The target is a cytoplasmic protein from Alcaligenaceae, possibly a single domain of it.

Target sequence: MPVYRLIIKRDGRLIGHFESTAASALDDSRDIAARLPAKDGYQLSLLVADGERRLLESTPQGIRLLASENVFVSTPEGLLGGLDRHPSPQ

Starting nanobody (VHH), numbered sequentially along the chain: EVQLQASGGGLVQAGGSLRLSCAASRSLSSFIFMGWYRQAPGKQRELVASIIDSGSTFYPDSVKGRFAISRDNAENTVYLQMNSLKPEDTAVYYCNTFTSRAREFWGQGTQVTVSS

Computed backbone of the complex, before any changes:
């Protein structure tokens, strides 16, 4: 299952995030987003990680794993429910 | 690599219906998101329907109650049923998917024209 991370900001300030690998994670992210509307100053970004980046070191004793971390990318505008996620016509 | 083929557009009178199809080159189970977007001349592309892997759907207010997205896993096809069509629904319609591997793919557009 992909790892989902929902970034939560309010009035430009980072509040925190919700992160999940559960089977329901995408639905849960959409439910949370519906309860934190833009009219109340919330800005939400849904990210997904498909893999990890590994930092390796070559030593005289061989290869050593230094770090492993998820690589998060942005999801399409419509994935988070789409209510007002498309750009406003200007 | 995912190929999406959208079809089913055409000319229809106001109040009429159309069903768009988006055939995928792989199983729909590999998609976490499938969506229909439209773009009228001089306007930005906008989402009009989506379905996620759980089967949950979303529609903006402009089409809610008139449009319905569905899928047929056996045929690897996503549908957009459009009812009670209005001239303002005139646009090129695109299907789109986002896979479990975090990759986004778009189909070719299919023109929908609604005459008054």
């Amino acid at each position: 299952m992909p790892v989902y991370r929902l970034i939560i900001k309010r009035d430009g300030r980072l509040i925190g995030h919700f992160e999940s690998t559960a089977a329901s994670a995408l639905d849960d992210s959409r439910d949370i987003a519906a309860r934190l509307p833009a009219k109340d100053g919330y800005q939400l970004s849904l990210l997904v990680a498909d893999g990890e980046r590994r930092l390796l070191e070559s030593t005289p004793q061989g290869i050593r794993l230094l770090a492993s971390e998820n690589v998060f990318v942005s999801t399409p505008e419509g994935l988070l429910g789409g209510l007002d996620r498309h750009p406003s016509p200007q | 690599e995912v190929q999406l083929q959208a079809s089913g557009g055409g000319l229809v009178q106001a109040g009429g219906s159309l069903r768009l199809s988006c055939a995928a080159s792989r199983s729909l189970s590999s998609f976490i998101f499938m969506g229909w977007y439209r773009q009228a001349p001089g306007k930005q592309r906008e989402l009009v329907a989506s379905i996620i892997d759980s089967g949950s759907t979303f529609y903006p207010d402009s089409v809610k109650g008139r449009f319905a997205i569905s899928r047929d896993n056996a045929e690897n096809t996503v549908y957009l049923q459009m009812n009670s069509l209005k001239p303002e629904d005139t646009a090129v319609y695109y299907c789109n998917t986002f896979t479990s591997r975090a990759r986004e793919f778009w189909g070719q557009g299919t023109q929908v024209t609604v005459s008054s």

Every structure and outcome below was computed, and nothing was measured.

The first variant, Phe33→Ser + Asp53→Trp + Phe58→Tyr, ranked worse than the starting nanobody. It removed an aromatic ring from CDR1 and, in CDR2, traded a charge for bulk and added a hydroxyl. Neither design could be placed reliably on the target, so contacts could not explain the difference.

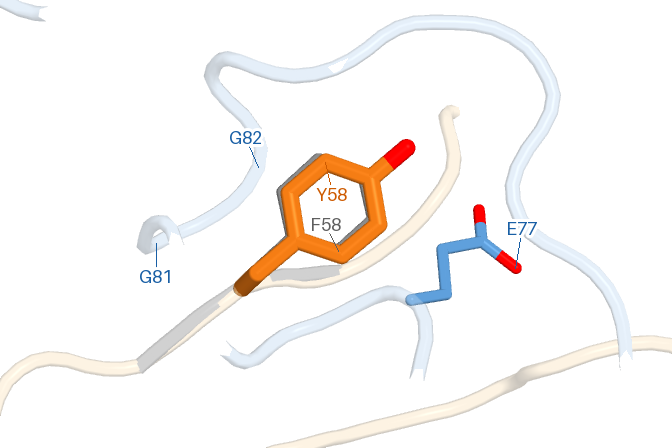
Phe58→Tyr near target Glu77, Gly81 and Gly82, with the old binder laid onto the new pose (old side chain gray, new orange, target residues blue). Dashes in these pictures mark polar contacts in a single prediction; the description keeps to bonds found in a majority of the models.

Ile32→Tyr + Phe98→Leu was predicted to be deleterious. CDR1 gained a ring and CDR3 lost one, but the binding mode remained unresolved, and the start stayed the running best.

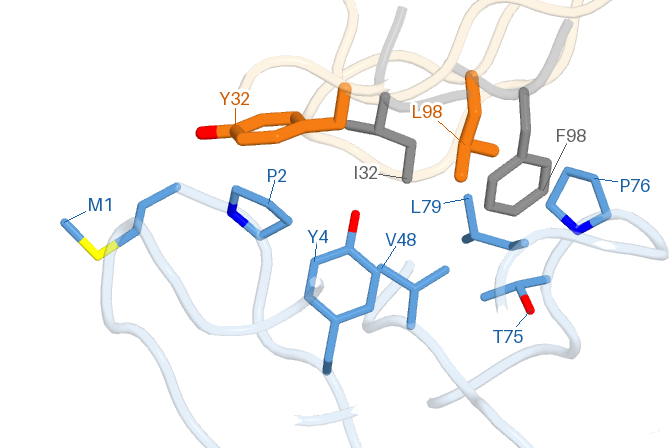
Ile32→Tyr + Phe98→Leu, with target Tyr4, Val48, Pro76 and Leu79.

Phe33→Asn + Phe98→Trp also ranked below the start. Pairing a small amide in CDR1 with a larger ring in CDR3 gave no trustworthy pose from which to judge either mutation.

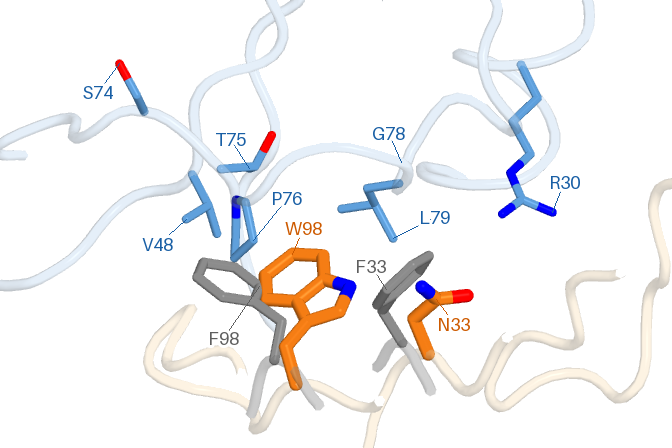
Phe33→Asn + Phe98→Trp, with target Arg30, Val48, Pro76 and Leu79.

Phe58→Glu + Ser100→Lys + Glu104→Gln was predicted to be beneficial and became the running best. The nanobody now had a defined pose. Glu58 in CDR2 lay against target Gly81 and Leu83, while in CDR3 Lys100 grazed target Pro2 and Asp50, and Gln104 brushed target Pro76. A more positive CDR3 may have suited the acidic Asp50 nearby, although these contacts were light and no mutation could be credited individually.

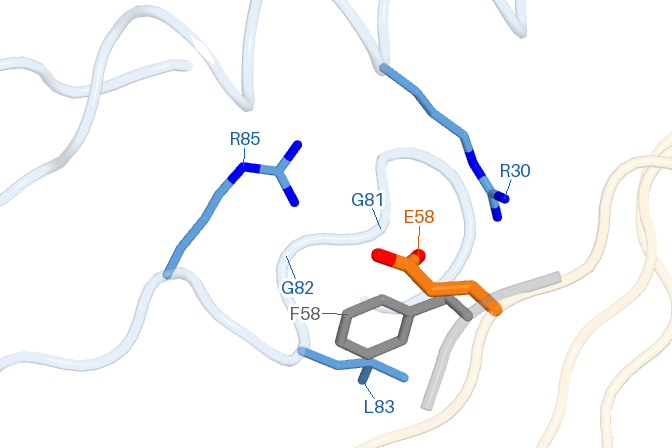
Phe58→Glu, with target Gly81, Gly82, Leu83 and Arg85.

Ile52→Val + Asp53→Trp + Ser54→Gly was expected to be a much weaker binder than the running best. Within CDR2, Ile52 had rested on target Leu26 and Arg30, Asp53 had just reached target Tyr4, and Ser54 had hydrogen-bonded to target Asp27. The variant had no reliable pose, perhaps because it shortened a packing side chain, removed the bonding hydroxyl and inserted a bulky ring all at once.

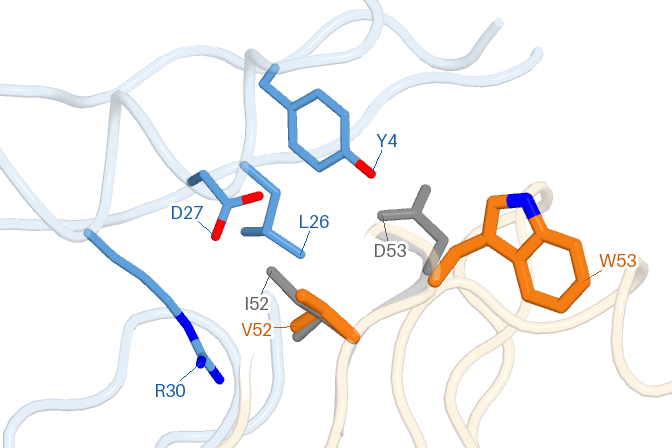
Ile52→Val + Asp53→Trp in the variant laid onto the earlier pose, with target Tyr4, Leu26, Asp27 and Arg30.

With Phe98→Trp + Lys100→Arg, the design ranked far better, and both CDR3 mutations were carried forward. Phe98 had contacted target Val48, Thr75, Pro76 and Leu79, whereas Trp98 sat on just Val48 and Pro76. Arg100 skimmed target Pro2 and, unlike the lysine, missed Asp50.

The pose also shifted. Binder Ile32 moved from target Tyr4 to Leu26, binder Phe33 left target Gly78 and Leu79 for Pro76, and framework Leu47 met target Glu77. The broad indole may have seated the nanobody better on this nonpolar surface, though tryptophan had not sufficed earlier alongside Asn33.

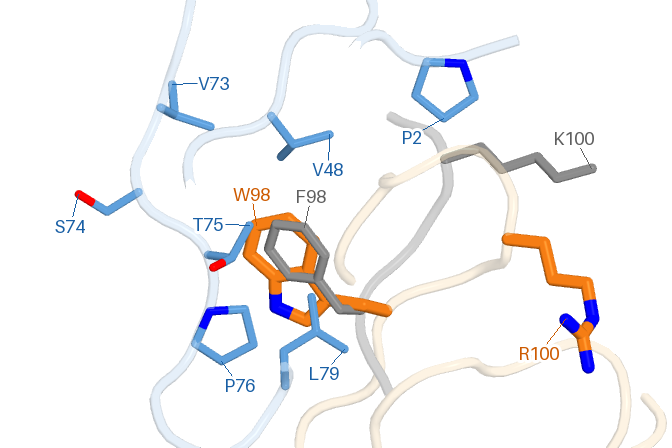
Phe98→Trp + Lys100→Arg, with target Pro2, Val48, Thr75, Pro76 and Leu79.

Ile32→Ala + Trp98→Phe was predicted to be highly damaging. Ile32 had packed against target Leu26 and Leu79, but alanine made only glancing contact with target Tyr4 and Leu26. Binder Phe98 and Phe33 recovered their earlier partners, and binder Glu58 lost a salt bridge it had been making to target Arg85. The recovered contacts apparently did not compensate for shrinking two hydrophobic side chains.

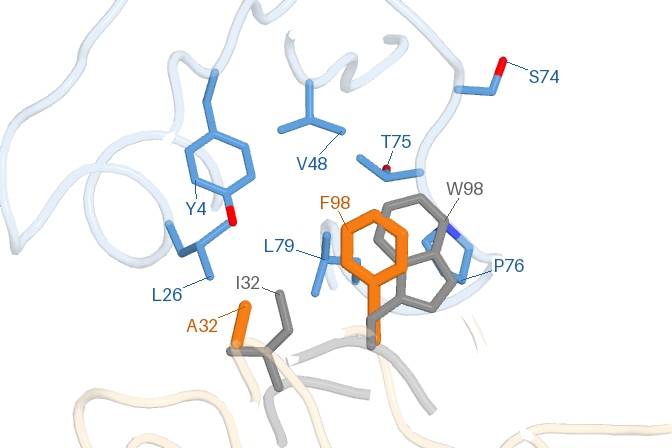
Ile32→Ala + Trp98→Phe, with target Leu26, Val48, Pro76 and Leu79.

The variant Ile32→Phe + Trp98→Ser + Ala102→Arg ranked far worse and could not be positioned with confidence. Ala102 in CDR3 had fitted against target Pro2 and Val48, next to Trp98. Replacing that methyl with a long, charged side chain while removing the indole plausibly spoiled the nonpolar contact, and the ring at binder position 32 may have fitted the target leucines poorly.

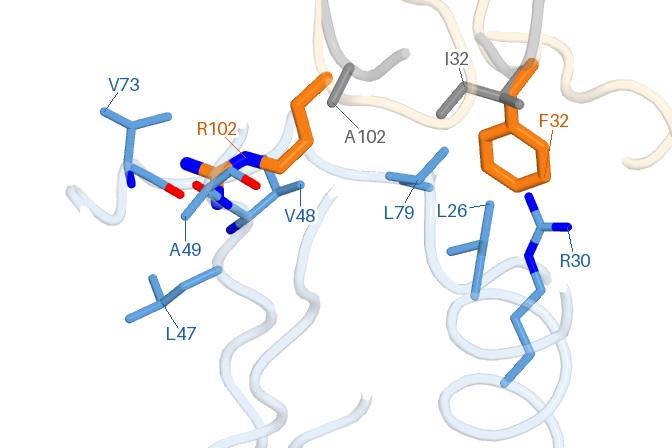
Ile32→Phe + Ala102→Arg in the variant laid onto the earlier pose, with target Leu26, Arg30, Val48 and Leu79.

For Ile32→Ala + Tyr59→Asn, the prediction was strongly deleterious. Ala32 only brushed target Leu26, Arg30 and Leu79. Binder Phe33 picked up target Leu79, and the bridge from binder Glu58 to target Arg85 again disappeared. Position 59 in CDR2 had no consistent target contact with either side chain, making lost Ile32 packing the likelier cause, although an indirect effect of Asn59 remained possible.

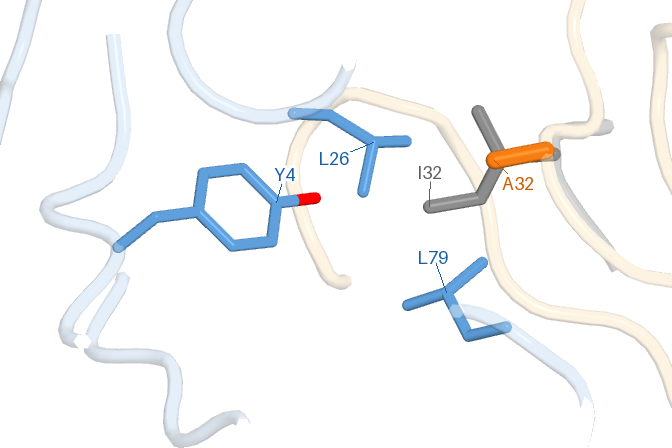
Ile32→Ala, with target Tyr4, Leu26 and Leu79.

Glu58→Asn + Arg100→Lys was predicted to be advantageous and took over as the running best. Asn58 kept the contact with target Gly78 but gave up the glutamate's hydrogen bond to the target Gly82 backbone and its salt bridge to Arg85. Lys100, like the arginine, scarcely reached target Pro2. The contacts did not explain the gain, but they suggested that the Arg85 bridge was dispensable.

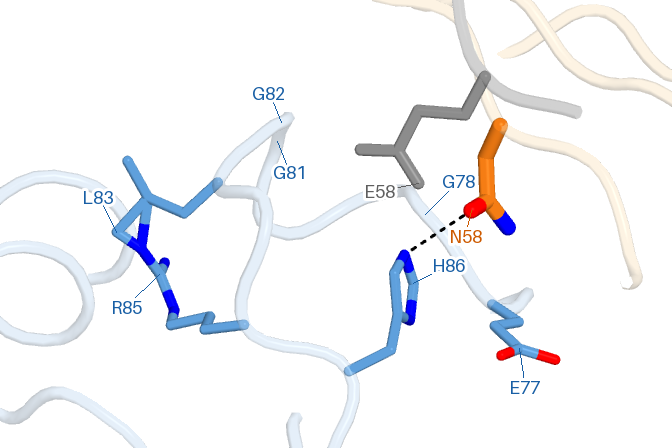
Glu58→Asn, with target Gly78, Gly81, Gly82 and Arg85.

Asp53→Asn + Trp98→Phe was expected to bind far more weakly, and its pose was uncertain. In the running best, Asp53 formed a salt bridge with Arg30 on a target helix. The variant removed that negative charge and also reduced the ring lying on target Val48 and Pro76, so either loss could have been responsible.

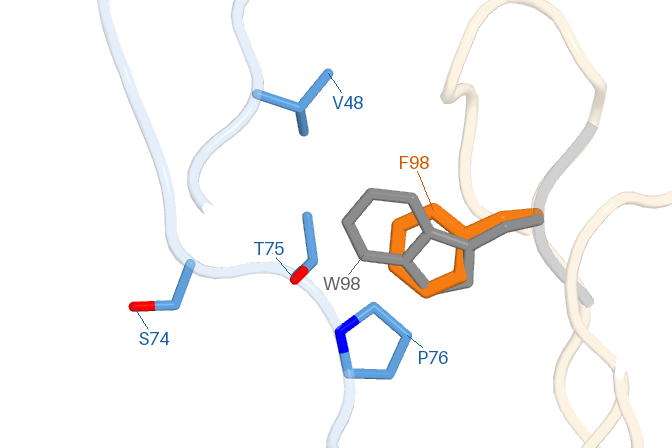
Trp98→Phe in the variant laid onto the earlier pose, with target Val48, Ser74, Thr75 and Pro76.

Asp53→Arg + Trp98→Leu + Arg101→Glu was predicted to be very harmful. No dependable pose remained. Arg53 would have faced the like charge of target Arg30, and Leu98 offered less surface than the indole. Arg101 in CDR3 had lightly touched target Met1, Pro2 and Asp50, so a glutamate there may have added further repulsion.

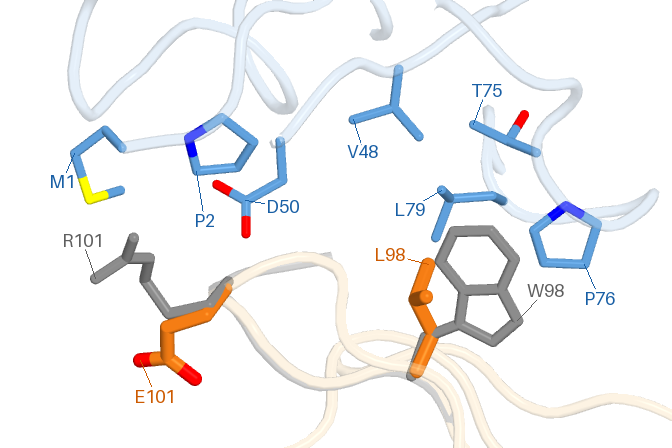
Trp98→Leu + Arg101→Glu in the variant laid onto the earlier pose, with target Pro2, Val48, Asp50 and Pro76.

Ile32→Asn + Arg101→Lys ranked worse than the running best. Asn32 still lay against target Leu26 and Leu79, but a polar amide was probably a poorer match for them. Lys101 kept only a faint contact with target Pro2, and binder Ser56 lost its hydrogen bond to the backbone of target Gly82.

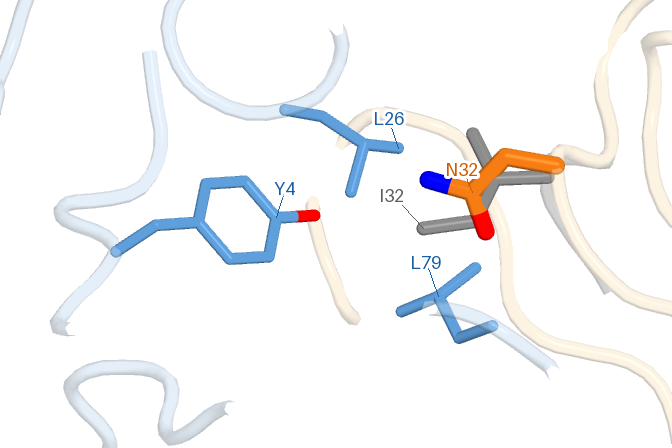
Ile32→Asn, with target Tyr4, Leu26 and Leu79.

A much weaker binder was expected from Ile52→Leu + Asp53→Gln, which had no settled pose. Ile52 had been packing on target Leu79, and leucine kept the hydrophobicity while moving the branch point. Glutamine could not form the salt bridge to target Arg30. The effects of shape and charge could not be separated.

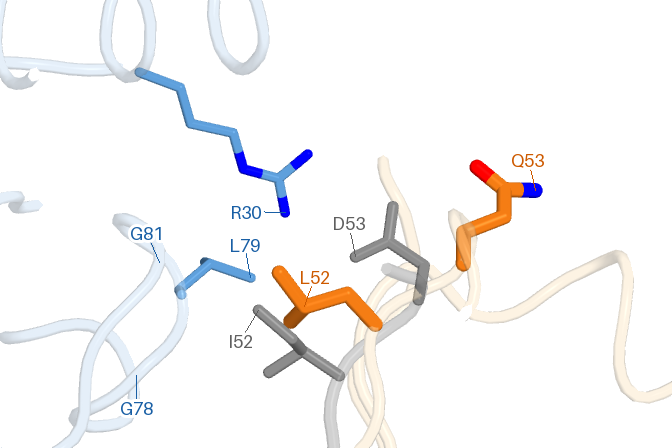
Ile52→Leu + Asp53→Gln, with target Arg30, Gly78, Leu79 and Gly81.

Phe33→Tyr + Asn58→Lys + Trp98→Phe was predicted to be harmful. Where Phe33 had touched only target Pro76, Tyr33 spread along the loop from Pro76 to Leu79 and hydrogen-bonded to the Glu77 backbone. However, Lys58 lost the contact with target Gly78, and Phe98 exchanged target Val48 for Leu79. These changes may have outweighed anything the tyrosine contributed.

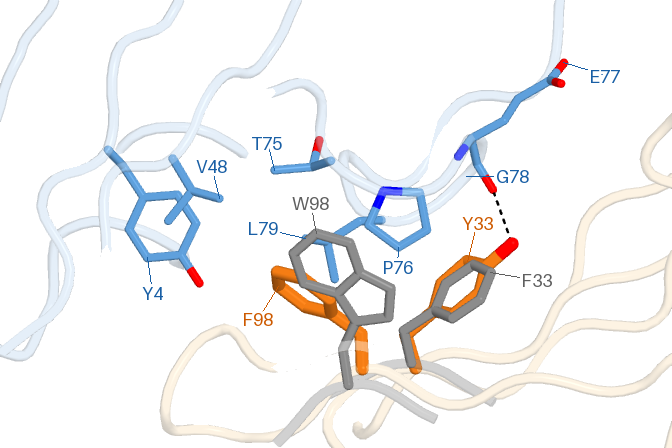
Phe33→Tyr + Trp98→Phe, with target Val48, Pro76, Glu77, Gly78 and Leu79.

Ile32→Leu + Asp53→Gln ranked far worse, and the model could not place it convincingly. As with the previous Gln53 variant, loss of the charge facing target Arg30 was a likely contributor. Leucine may also have fitted target Leu26 and Leu79 less well than isoleucine.

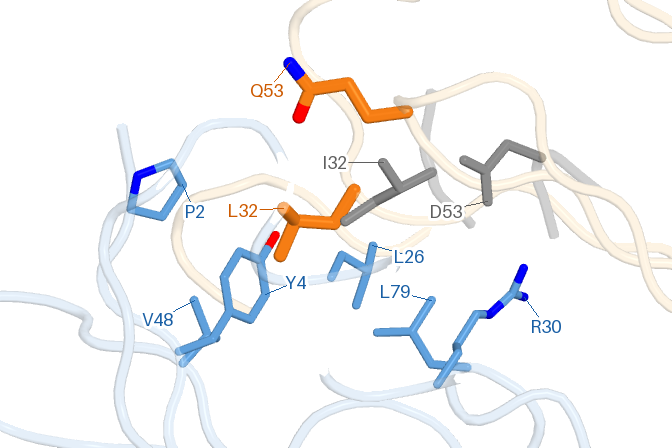
Ile32→Leu + Asp53→Gln, with target Tyr4, Leu26, Arg30 and Leu79.

Ile32→Val + Asp53→Asn was predicted to be severely damaging. Val32 retained target Leu26 and Leu79 and added a backbone hydrogen bond to target Arg30, while Asn53 replaced the salt bridge to Arg30 with a hydrogen bond. With the packing partners preserved, the result suggested that a neutral hydrogen bond could not stand in for the charge pair, although the smaller valine may have contributed.

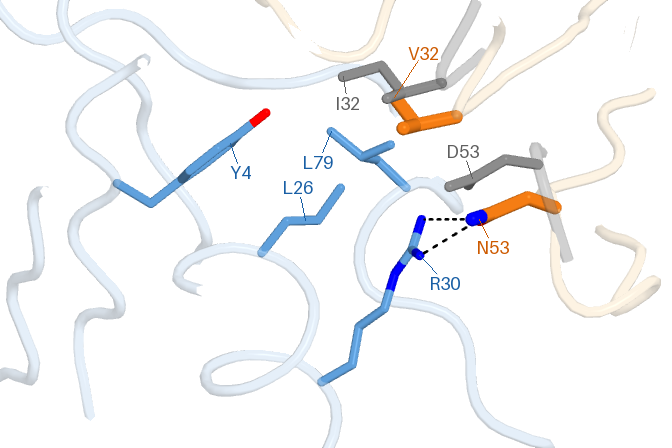
Ile32→Val + Asp53→Asn, with target Tyr4, Leu26, Arg30 and Leu79.

The best design overall carried Phe58→Asn + Phe98→Trp + Ser100→Lys + Glu104→Gln relative to the start. It ranked far better than the starting nanobody, and its predicted interface was moderately confident.

Final sequence: EVQLQASGGGLVQAGGSLRLSCAASRSLSSFIFMGWYRQAPGKQRELVASIIDSGSTNYPDSVKGRFAISRDNAENTVYLQMNSLKPEDTAVYYCNTWTKRARQFWGQGTQVTVSS

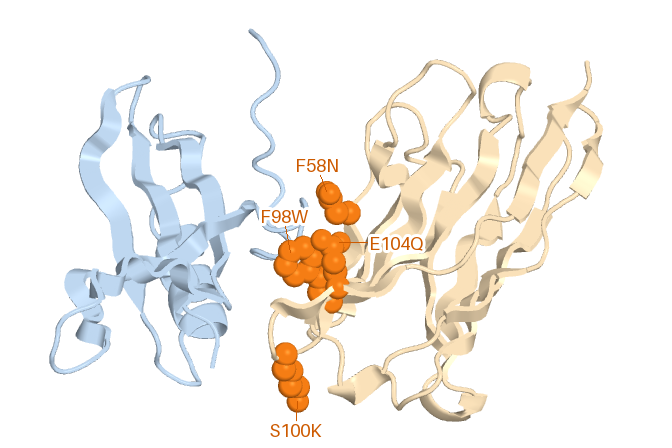
The whole final complex, with the target pale blue, the binder pale orange and side chains that differ from the start as orange spheres.

Against this target, the predictions favored hydrophobic packing supported by a charge pair. Binder Ile32 covered target Leu26 and Leu79, with Ile52 also on Leu79. The large aromatic Trp98 lay over target Val48 and Pro76, with the small Ala102 on Pro2 and Val48 and Phe33 on Pro76. The acidic Asp53 paired with target Arg30. Along the neighboring target loop, binder Leu47 met Glu77, the neutral Asn58 rested on Gly78, and Ser56 hydrogen-bonded to the Gly82 backbone.

The predictions disfavored replacing either isoleucine, even conservatively, removing or reversing the charge at binder position 53, and shrinking Trp98. Variants with an acid at 101 or a long basic side chain at 58 or 102 also fared worse, and extra contacts alone did not ensure a better rank. Because every variant combined mutations, these preferences were inferred from groups of changes, and those at 32, 53 and 98 recurred most often.